# Side-chain preferences of a minibinder against RimI

The starting design was a helical minibinder of 87 residues that had no reliably predicted position on its target, the ribosomal protein S18 acetylase RimI from the Terrabacteria group. All structures and outcomes described here were computed, and none was confirmed by experiment.

Target sequence: MTTEPNTSTGIRFAVPDDAPTAARLQVEFAVEFDSPTPSREVLTPRFRALIADASAFVLFAGAPPEPQGYAVVTLRPTVYCDGPLAVLDELYVGPGLRGAGIGTALLEHAIAEVRRRGGGEMHINVDEDDVDARRFYERQGFVNIEPGTDYRMLCYIREL

Starting design: GLKESYSAEEILELLRKLLEYYGVEGAEEILERAEKVAENSEFAAYAIGNNLHVALSKVEKGIDLEEAETLFEYALETIEEYYEELQ

Computed backbone of the complex, before any changes:
């Protein structure tokens, strides 16, 4: 038996009718981490629109209505290369399922899809004190210090 | 910016330098495993190659040496994990 579930056959793209499932997972994610989030009722139409948008995609690990986790990726044009810039907006695996490689499988498929669409770079925002998330992404080759430099790249935000 | 990919040859070159720097025993077996992993998984090759590339850069500059060793250890763990999956 492998150390991760056989999720390569279970990684699938969401379709717009999956929006309620995506919204439920987003709320579960927020509850687990004591984070604010819109209600399912607000999130469902937003997910439906996002899933239908060519500039985004959602992956599930496992089939609706009970997937084990999900990833949300958005893509935007950039002047720095021919293909889109990807942002991994969400990556979540349900409690009790972590350590089984589901997060890695979601990320692998997300990266493969971005590459299929011509993208060459993916960005992730991670809180500095989320040491588990930082370990996970750093193991996968994500950096916040470009090789050959000695300072961190920072993401600054402002409310509008 | 960042490198787009790492070939097996690039990974072995980076890995040899760090195995020597840290004095790791069993280097030949680790290199053989790394080569097989890099040839069979582009995802793992990038993760391994990036970790080694960043770690070696830090070692050569003499900065962030604890982080460098951590990245080196991540690469070794990834090699082992993916190698076991190939068996």
């Amino acid at each position: 038996m492998t150390t991760e579930p056989n999720t390569s056959t279970g990684i699938r793209f969401a379709v717009p009718d999956d929006a309620p499932t995506a919204a439920r997972l987003q709320v579960e994610f927020a509850v687990e981490f004591d984070s604010p989030t819109p209600s399912r009722e607000v999130l469902t139409p937003r997910f439906r629109a996002l899933i239908a948008d060519a500039s985004a995609f959602v992956l599930f690990a496992g089939a609706p209505p009970e997937p084990q986790g999900y990833a949300v990726v958005t893509l935007r044009p950039t002047v720095y290369c021919d293909g889109p810039l990807a942002v991994l907006d969400e990556l979540y695996v349900g409690p009790g399922l972590r350590g089984a490689g589901i997060g890695t499988a979601l990320l692998e498929h997300a990266i493969a899809e971005v590459r299929r669409r011509g993208g060459g770079e993916m960005h992730i925002n991670v809180d500095e004190d989320d040491v588990d998330a930082r370990r996970f992404y750093e193991r996968q080759g994500f950096v916040n210090i470009e090789p050959g430099t000695d300072y961190r790249m920072l993401c600054y935000i402002r409310e509008l | 910016g960042l490198k787009e990919s790492y070939s097996a040859e690039e990974i072995l070159e980076l890995l040899r330098k760090l195995l020597e720097y840290y004095g790791v025993e069993g280097a030949e077996e680790i290199l053989e495993r790394a080569e097989k992993v890099a040839e069979n998984s582009e995802f793992a090759a990038y993760a391994i190659g990036n970790n080694l590339h960043v770690a070696l850069s830090k070692v050569e500059k003499g900065i962030d040496l604890e982080e460098a060793e951590t990245l080196f250890e991540y690469a070794l763990e990834t090699i082992e994990e993916y190698y076991e999956e190939l068996q």

Each trial changed the binder and compared the result with the reference, the best design up to that point.

## Binder helix 3 and its surroundings

In trial 1, predicted affinity decreased following I63→V and E77→P. Neither design had a dependable pose, so contacts could not explain the loss. Proline lacks a backbone amide hydrogen and may have disturbed binder helix 4, although its effect was not separated from that of the loop change.

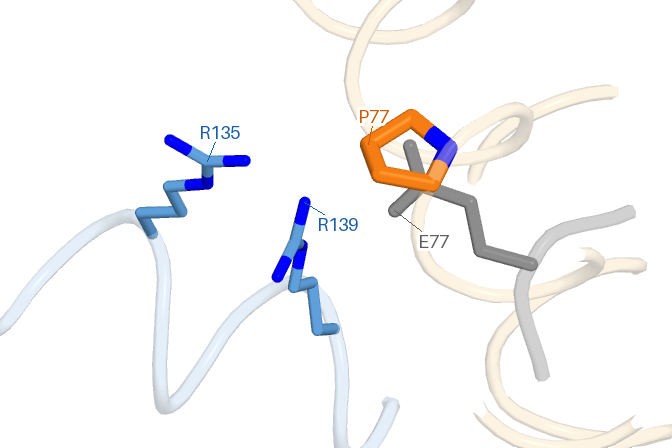
E77→P is shown near target R135 and R139, with the old side chain in gray, the new one in orange and target residues in blue. These views use one predicted model apiece and draw its polar contacts as dashes; the text goes by what most predictions agree on, which may be fewer bonds.

Trial 2 examined A47→Q in helix 3, and the result was a predicted loss of binding. The placement remained uncertain, leaving only the inference that a small side chain suited this position better than a long, polar one.

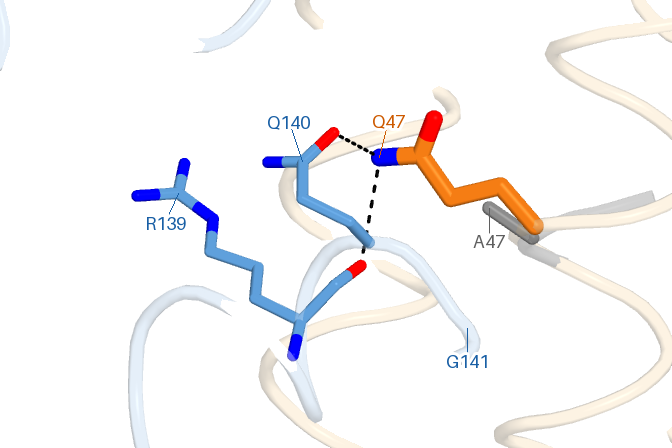
A47→Q is shown with target R139, Q140 and G141.

The A47→E variant of trial 3 was also modelled as a weaker binder than the reference, again without a settled pose. Since the neutral amide and the acid both lost to alanine, size or polarity seemed a likelier cause than charge alone.

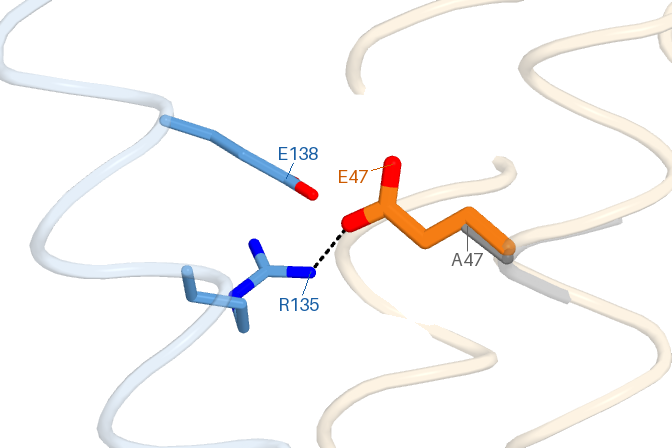
A47→E is shown near target R135 and E138, with the old binder laid onto the new pose.

In trial 4, computed affinity was maintained after R16→K in helix 1 and I63→V in the loop following helix 3. Both changes were conservative, one keeping a positive charge and the other a branched hydrocarbon. The binder still had no clear site, and neither change was retained.

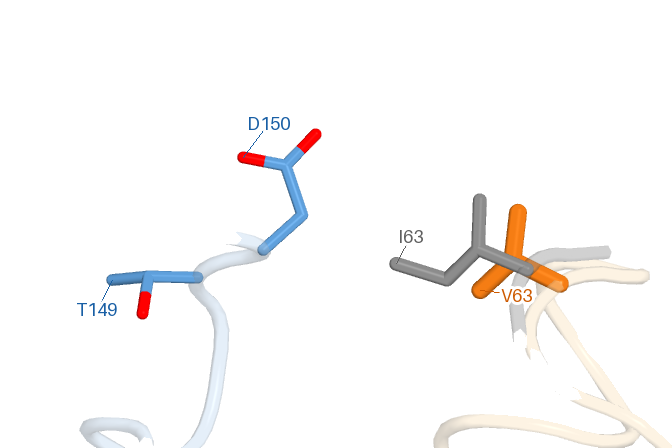
I63→V is shown beside target T149 and D150.

Trial 5 combined S57→T in helix 3 with E85→N in helix 4, and predicted binding was on a par with the reference. Adding a methyl group at one position and removing a charge at the other left the placement unresolved. The starting design remained the reference.

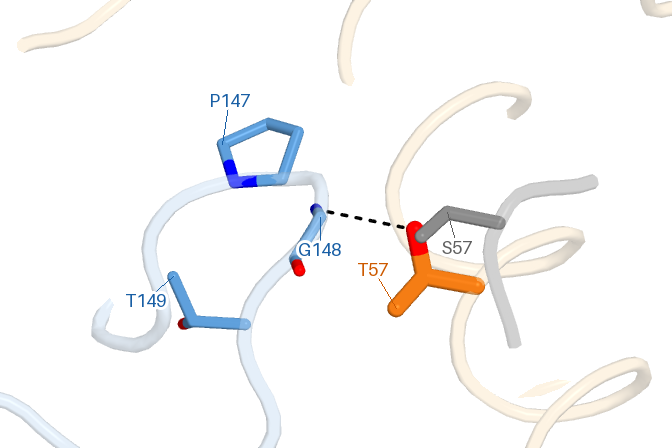
S57→T is shown with target P147, G148 and T149.

The N50→T variant of trial 6, set against the reference, was predicted to be a far stronger binder. The complex now had a credible pose, in which binder T50, on helix 3, rested against target G141. Glycine has no side chain and lets a partner approach the backbone closely, so the compact, partly nonpolar threonine plausibly fitted better than the amide of asparagine. This variant became the reference.

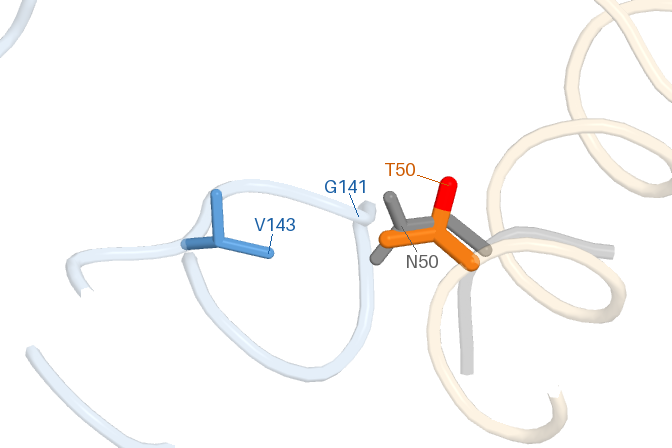
N50→T is shown with target G141 and V143.

## The target helix and loop from R135 to R152

In trial 7, modelled affinity was maintained following L2→S and K58→N. Binder L2 had lain against target V143 and P147, whereas serine only grazed target E121. Binder position 58 exchanged a marginal contact with target I145 for equally light ones with G148 and T149.

Elsewhere, binder I63 settled against target G148 and T149, and binder E67 approached the like charge of target E138. Binder H53, S57 and E77 lost, respectively, packing on target P147, a hydrogen bond to the G148 backbone and a salt bridge with R135. The contacts did not readily explain why these losses cost so little. The pair was not carried forward.

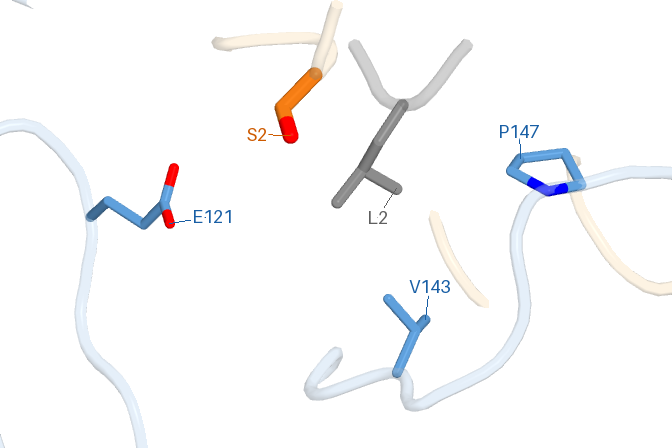
L2→S is shown with target E121, V143 and P147.

Trial 8 tested A47→Q with Y74→W, and the result was a large loss in predicted binding. In the reference, binder A47 sat against target Q140, and binder Y74 lay across R135, E138 and R139 of the same target helix. The variant could no longer be placed reliably. Both changes added bulk where the helices met, which suggested crowding. A47→Q had already been unfavorable alone, so the share due to tryptophan was unknown.

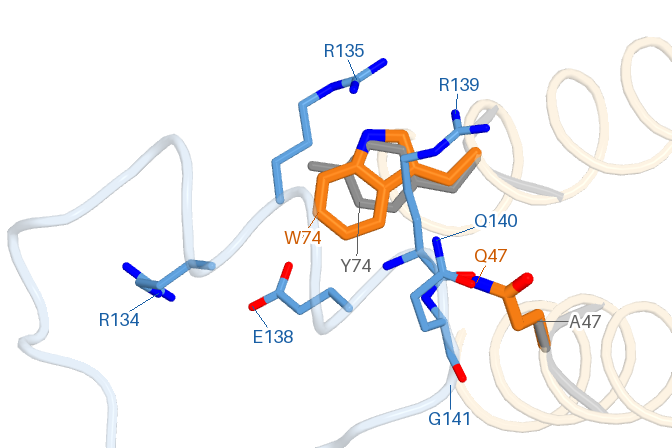
Y74→W and A47→Q are shown near target R135, E138, R139 and Q140, with the variant laid onto the earlier pose.

The L71→R variant of trial 9 was computed to bind about as well as the reference. The leucine, on binder helix 4, had made no consistent target contact. Arginine reached target E138, packing against it and forming a salt bridge, and donated a hydrogen bond to the backbone of target F142. Binder K61 also gained a hydrogen bond to the target G148 backbone, but binder E67 came close to target E138, a repulsion that may have offset the gains. The reference was unchanged.

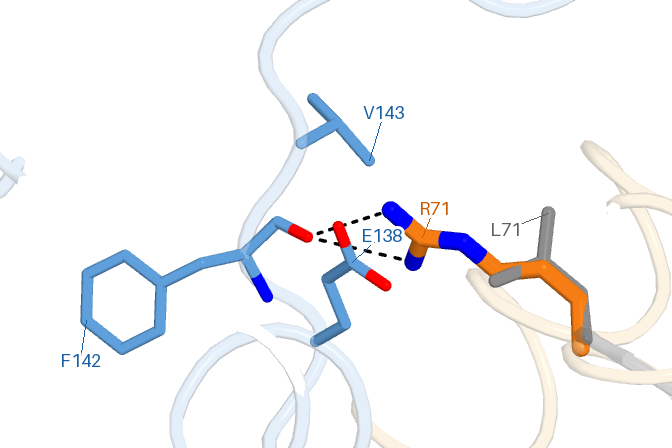
L71→R is shown with target E138, F142 and V143.

In trial 10, predicted affinity decreased following H53→Q. The histidine on binder helix 3 had packed against target P147, which glutamine scarcely reached. Aromatic rings often pair well with proline, and a flexible amide probably offered a poorer surface.

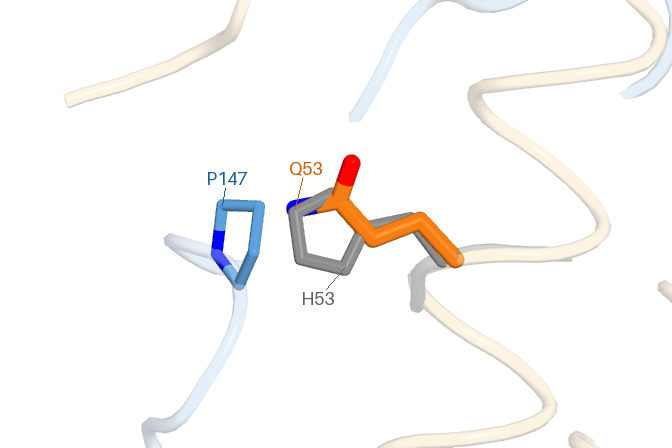
H53→Q is shown beside target P147.

## The ends of binder helix 3 and the adjoining helix 4

Trial 11 examined F43→D, and computed binding fell far below the reference. Near the start of helix 3, binder F43 had covered target T104, E108, I111 and Q140, whereas the aspartate variant had no trustworthy pose. The change removed a broad ring and would have put a negative charge near target E108, either of which could have been costly.

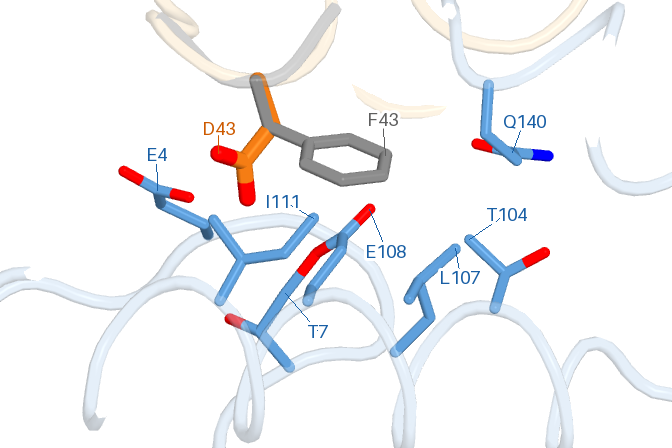
F43→D is shown near target T104, E108, I111 and Q140, with the variant laid onto the earlier pose.

The variant of trial 12, carrying F43→D and H53→Y, was likewise predicted to be a far weaker binder. With the pose uncertain, it was unclear whether tyrosine could replace histidine against target P147. F43→D alone had produced a large loss, so the trial said little about position 53.

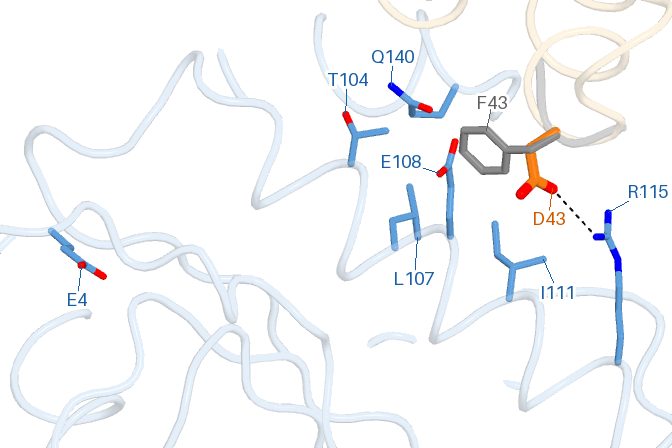
F43→D is shown with target T104, L107, E108, I111, R115 and Q140.

In trial 13, modelled affinity dropped sharply after S41→Q. Binder S41, in the loop before helix 3, had only brushed target E4, yet the variant lost its defined placement. So slight a contact did not explain the result. Serine often caps the start of a helix, and the loss of such a role near binder F43 was one possibility.

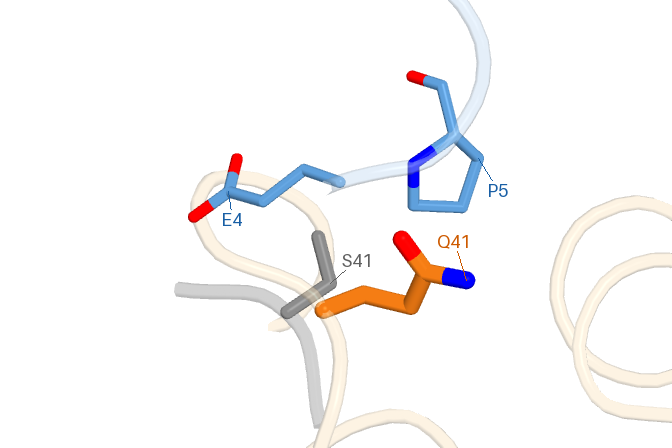
S41→Q is shown near target E4 and P5, with the variant laid onto the earlier pose.

Trial 14 paired K58→N with I63→V, and the result was a predicted gain over the reference. Where the lysine had hardly touched target I145, binder N58 packed against target G148 and formed hydrogen bonds to the backbone of G148 and T149. Binder V63 kept the isoleucine's contact with target D150 and added T149. Meanwhile, binder S57 lost its hydrogen bond to target G148, and binder E67 lost its salt bridge with target R152 and approached E138.

The shorter side chains may have let the target loop fit more closely. Neither could be credited alone, since each had only been tried alongside another change. Both entered the reference.

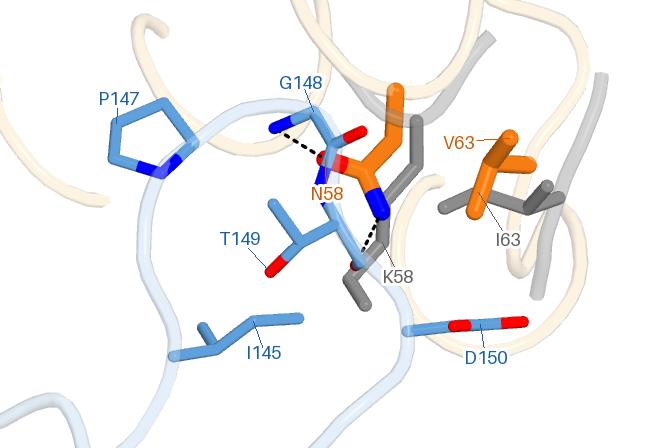
I63→V and K58→N are shown with target I145, G148, T149 and D150.

The F43→H variant of trial 15 was predicted to be an equivalent binder to this new reference. Phenylalanine had contacted target T104, L107, E108, I111 and Q140, while histidine packed only against E108 and formed a hydrogen bond to Q140. Binder Y82 gained a hydrogen bond to target E108, and binder V63 exchanged target D150 for G148. Polar contacts apparently compensated for the reduced packing, and histidine, unlike aspartate, preserved a ring without adding negative charge. The reference kept F43.

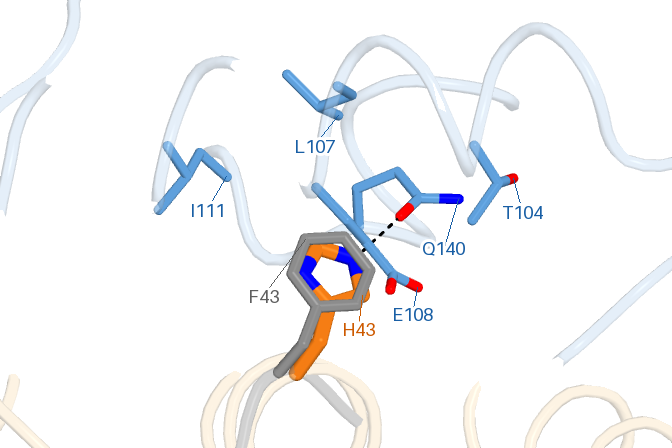
F43→H is shown with target T104, L107, E108, I111 and Q140.

In trial 16, predicted affinity increased following L71→R. Leucine had only skimmed target E138, whereas arginine packed against it and formed hydrogen bonds to the backbone of target E138 and F142. Exposed carbonyls at the end of a helix are natural partners for a guanidinium group. Binder E67 regained its salt bridge with target R152, and binder V63 traded target D150 for G148.

The same change had been neutral in trial 9. One possible reason was that the close approach of binder E67 to target E138 had been a new cost then, but was already present in this reference. The change was retained.

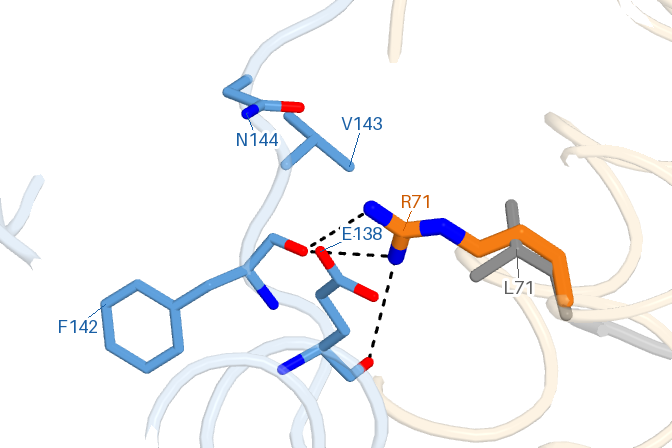
L71→R is shown with target E138, F142, V143 and N144.

## The interface as a whole

The best design carried N50→T, K58→N, I63→V and L71→R. Its interface was modelled with confidence, and it was predicted to bind far better than the starting design.

Final design: GLKESYSAEEILELLRKLLEYYGVEGAEEILERAEKVAENSEFAAYAIGTNLHVALSNVEKGVDLEEAETRFEYALETIEEYYEELQ

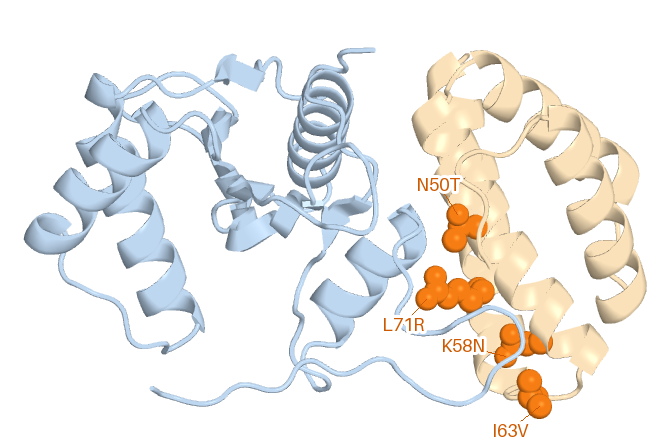
The whole final complex is shown with the target in pale blue, the binder in pale orange and the side chains that differ from the start as orange spheres.

The predictions favored compact binder residues where helix 3 crossed target Q140 and G141: alanine at 47 and, above all, threonine at 50. On either side they favored rings, with phenylalanine or histidine at 43 facing the target surface around E108, and histidine at 53 against target P147. Binder N58 and V63 together suited the target loop at G148 and T149, and in their presence arginine was preferred at 71, where it reached the target backbone.

The final model also placed binder Y74 along the target helix and paired binder E42, D64, E67, E77 and E81 with target arginines among R115, R135, R139 and R152, although no trial isolated these contributions. The predictions argued against glutamine or glutamate at binder position 47, aspartate at 43 and glutamine at 41 or 53. Proline at 77 and tryptophan at 74 remained suspect, having appeared only in unfavorable pairs.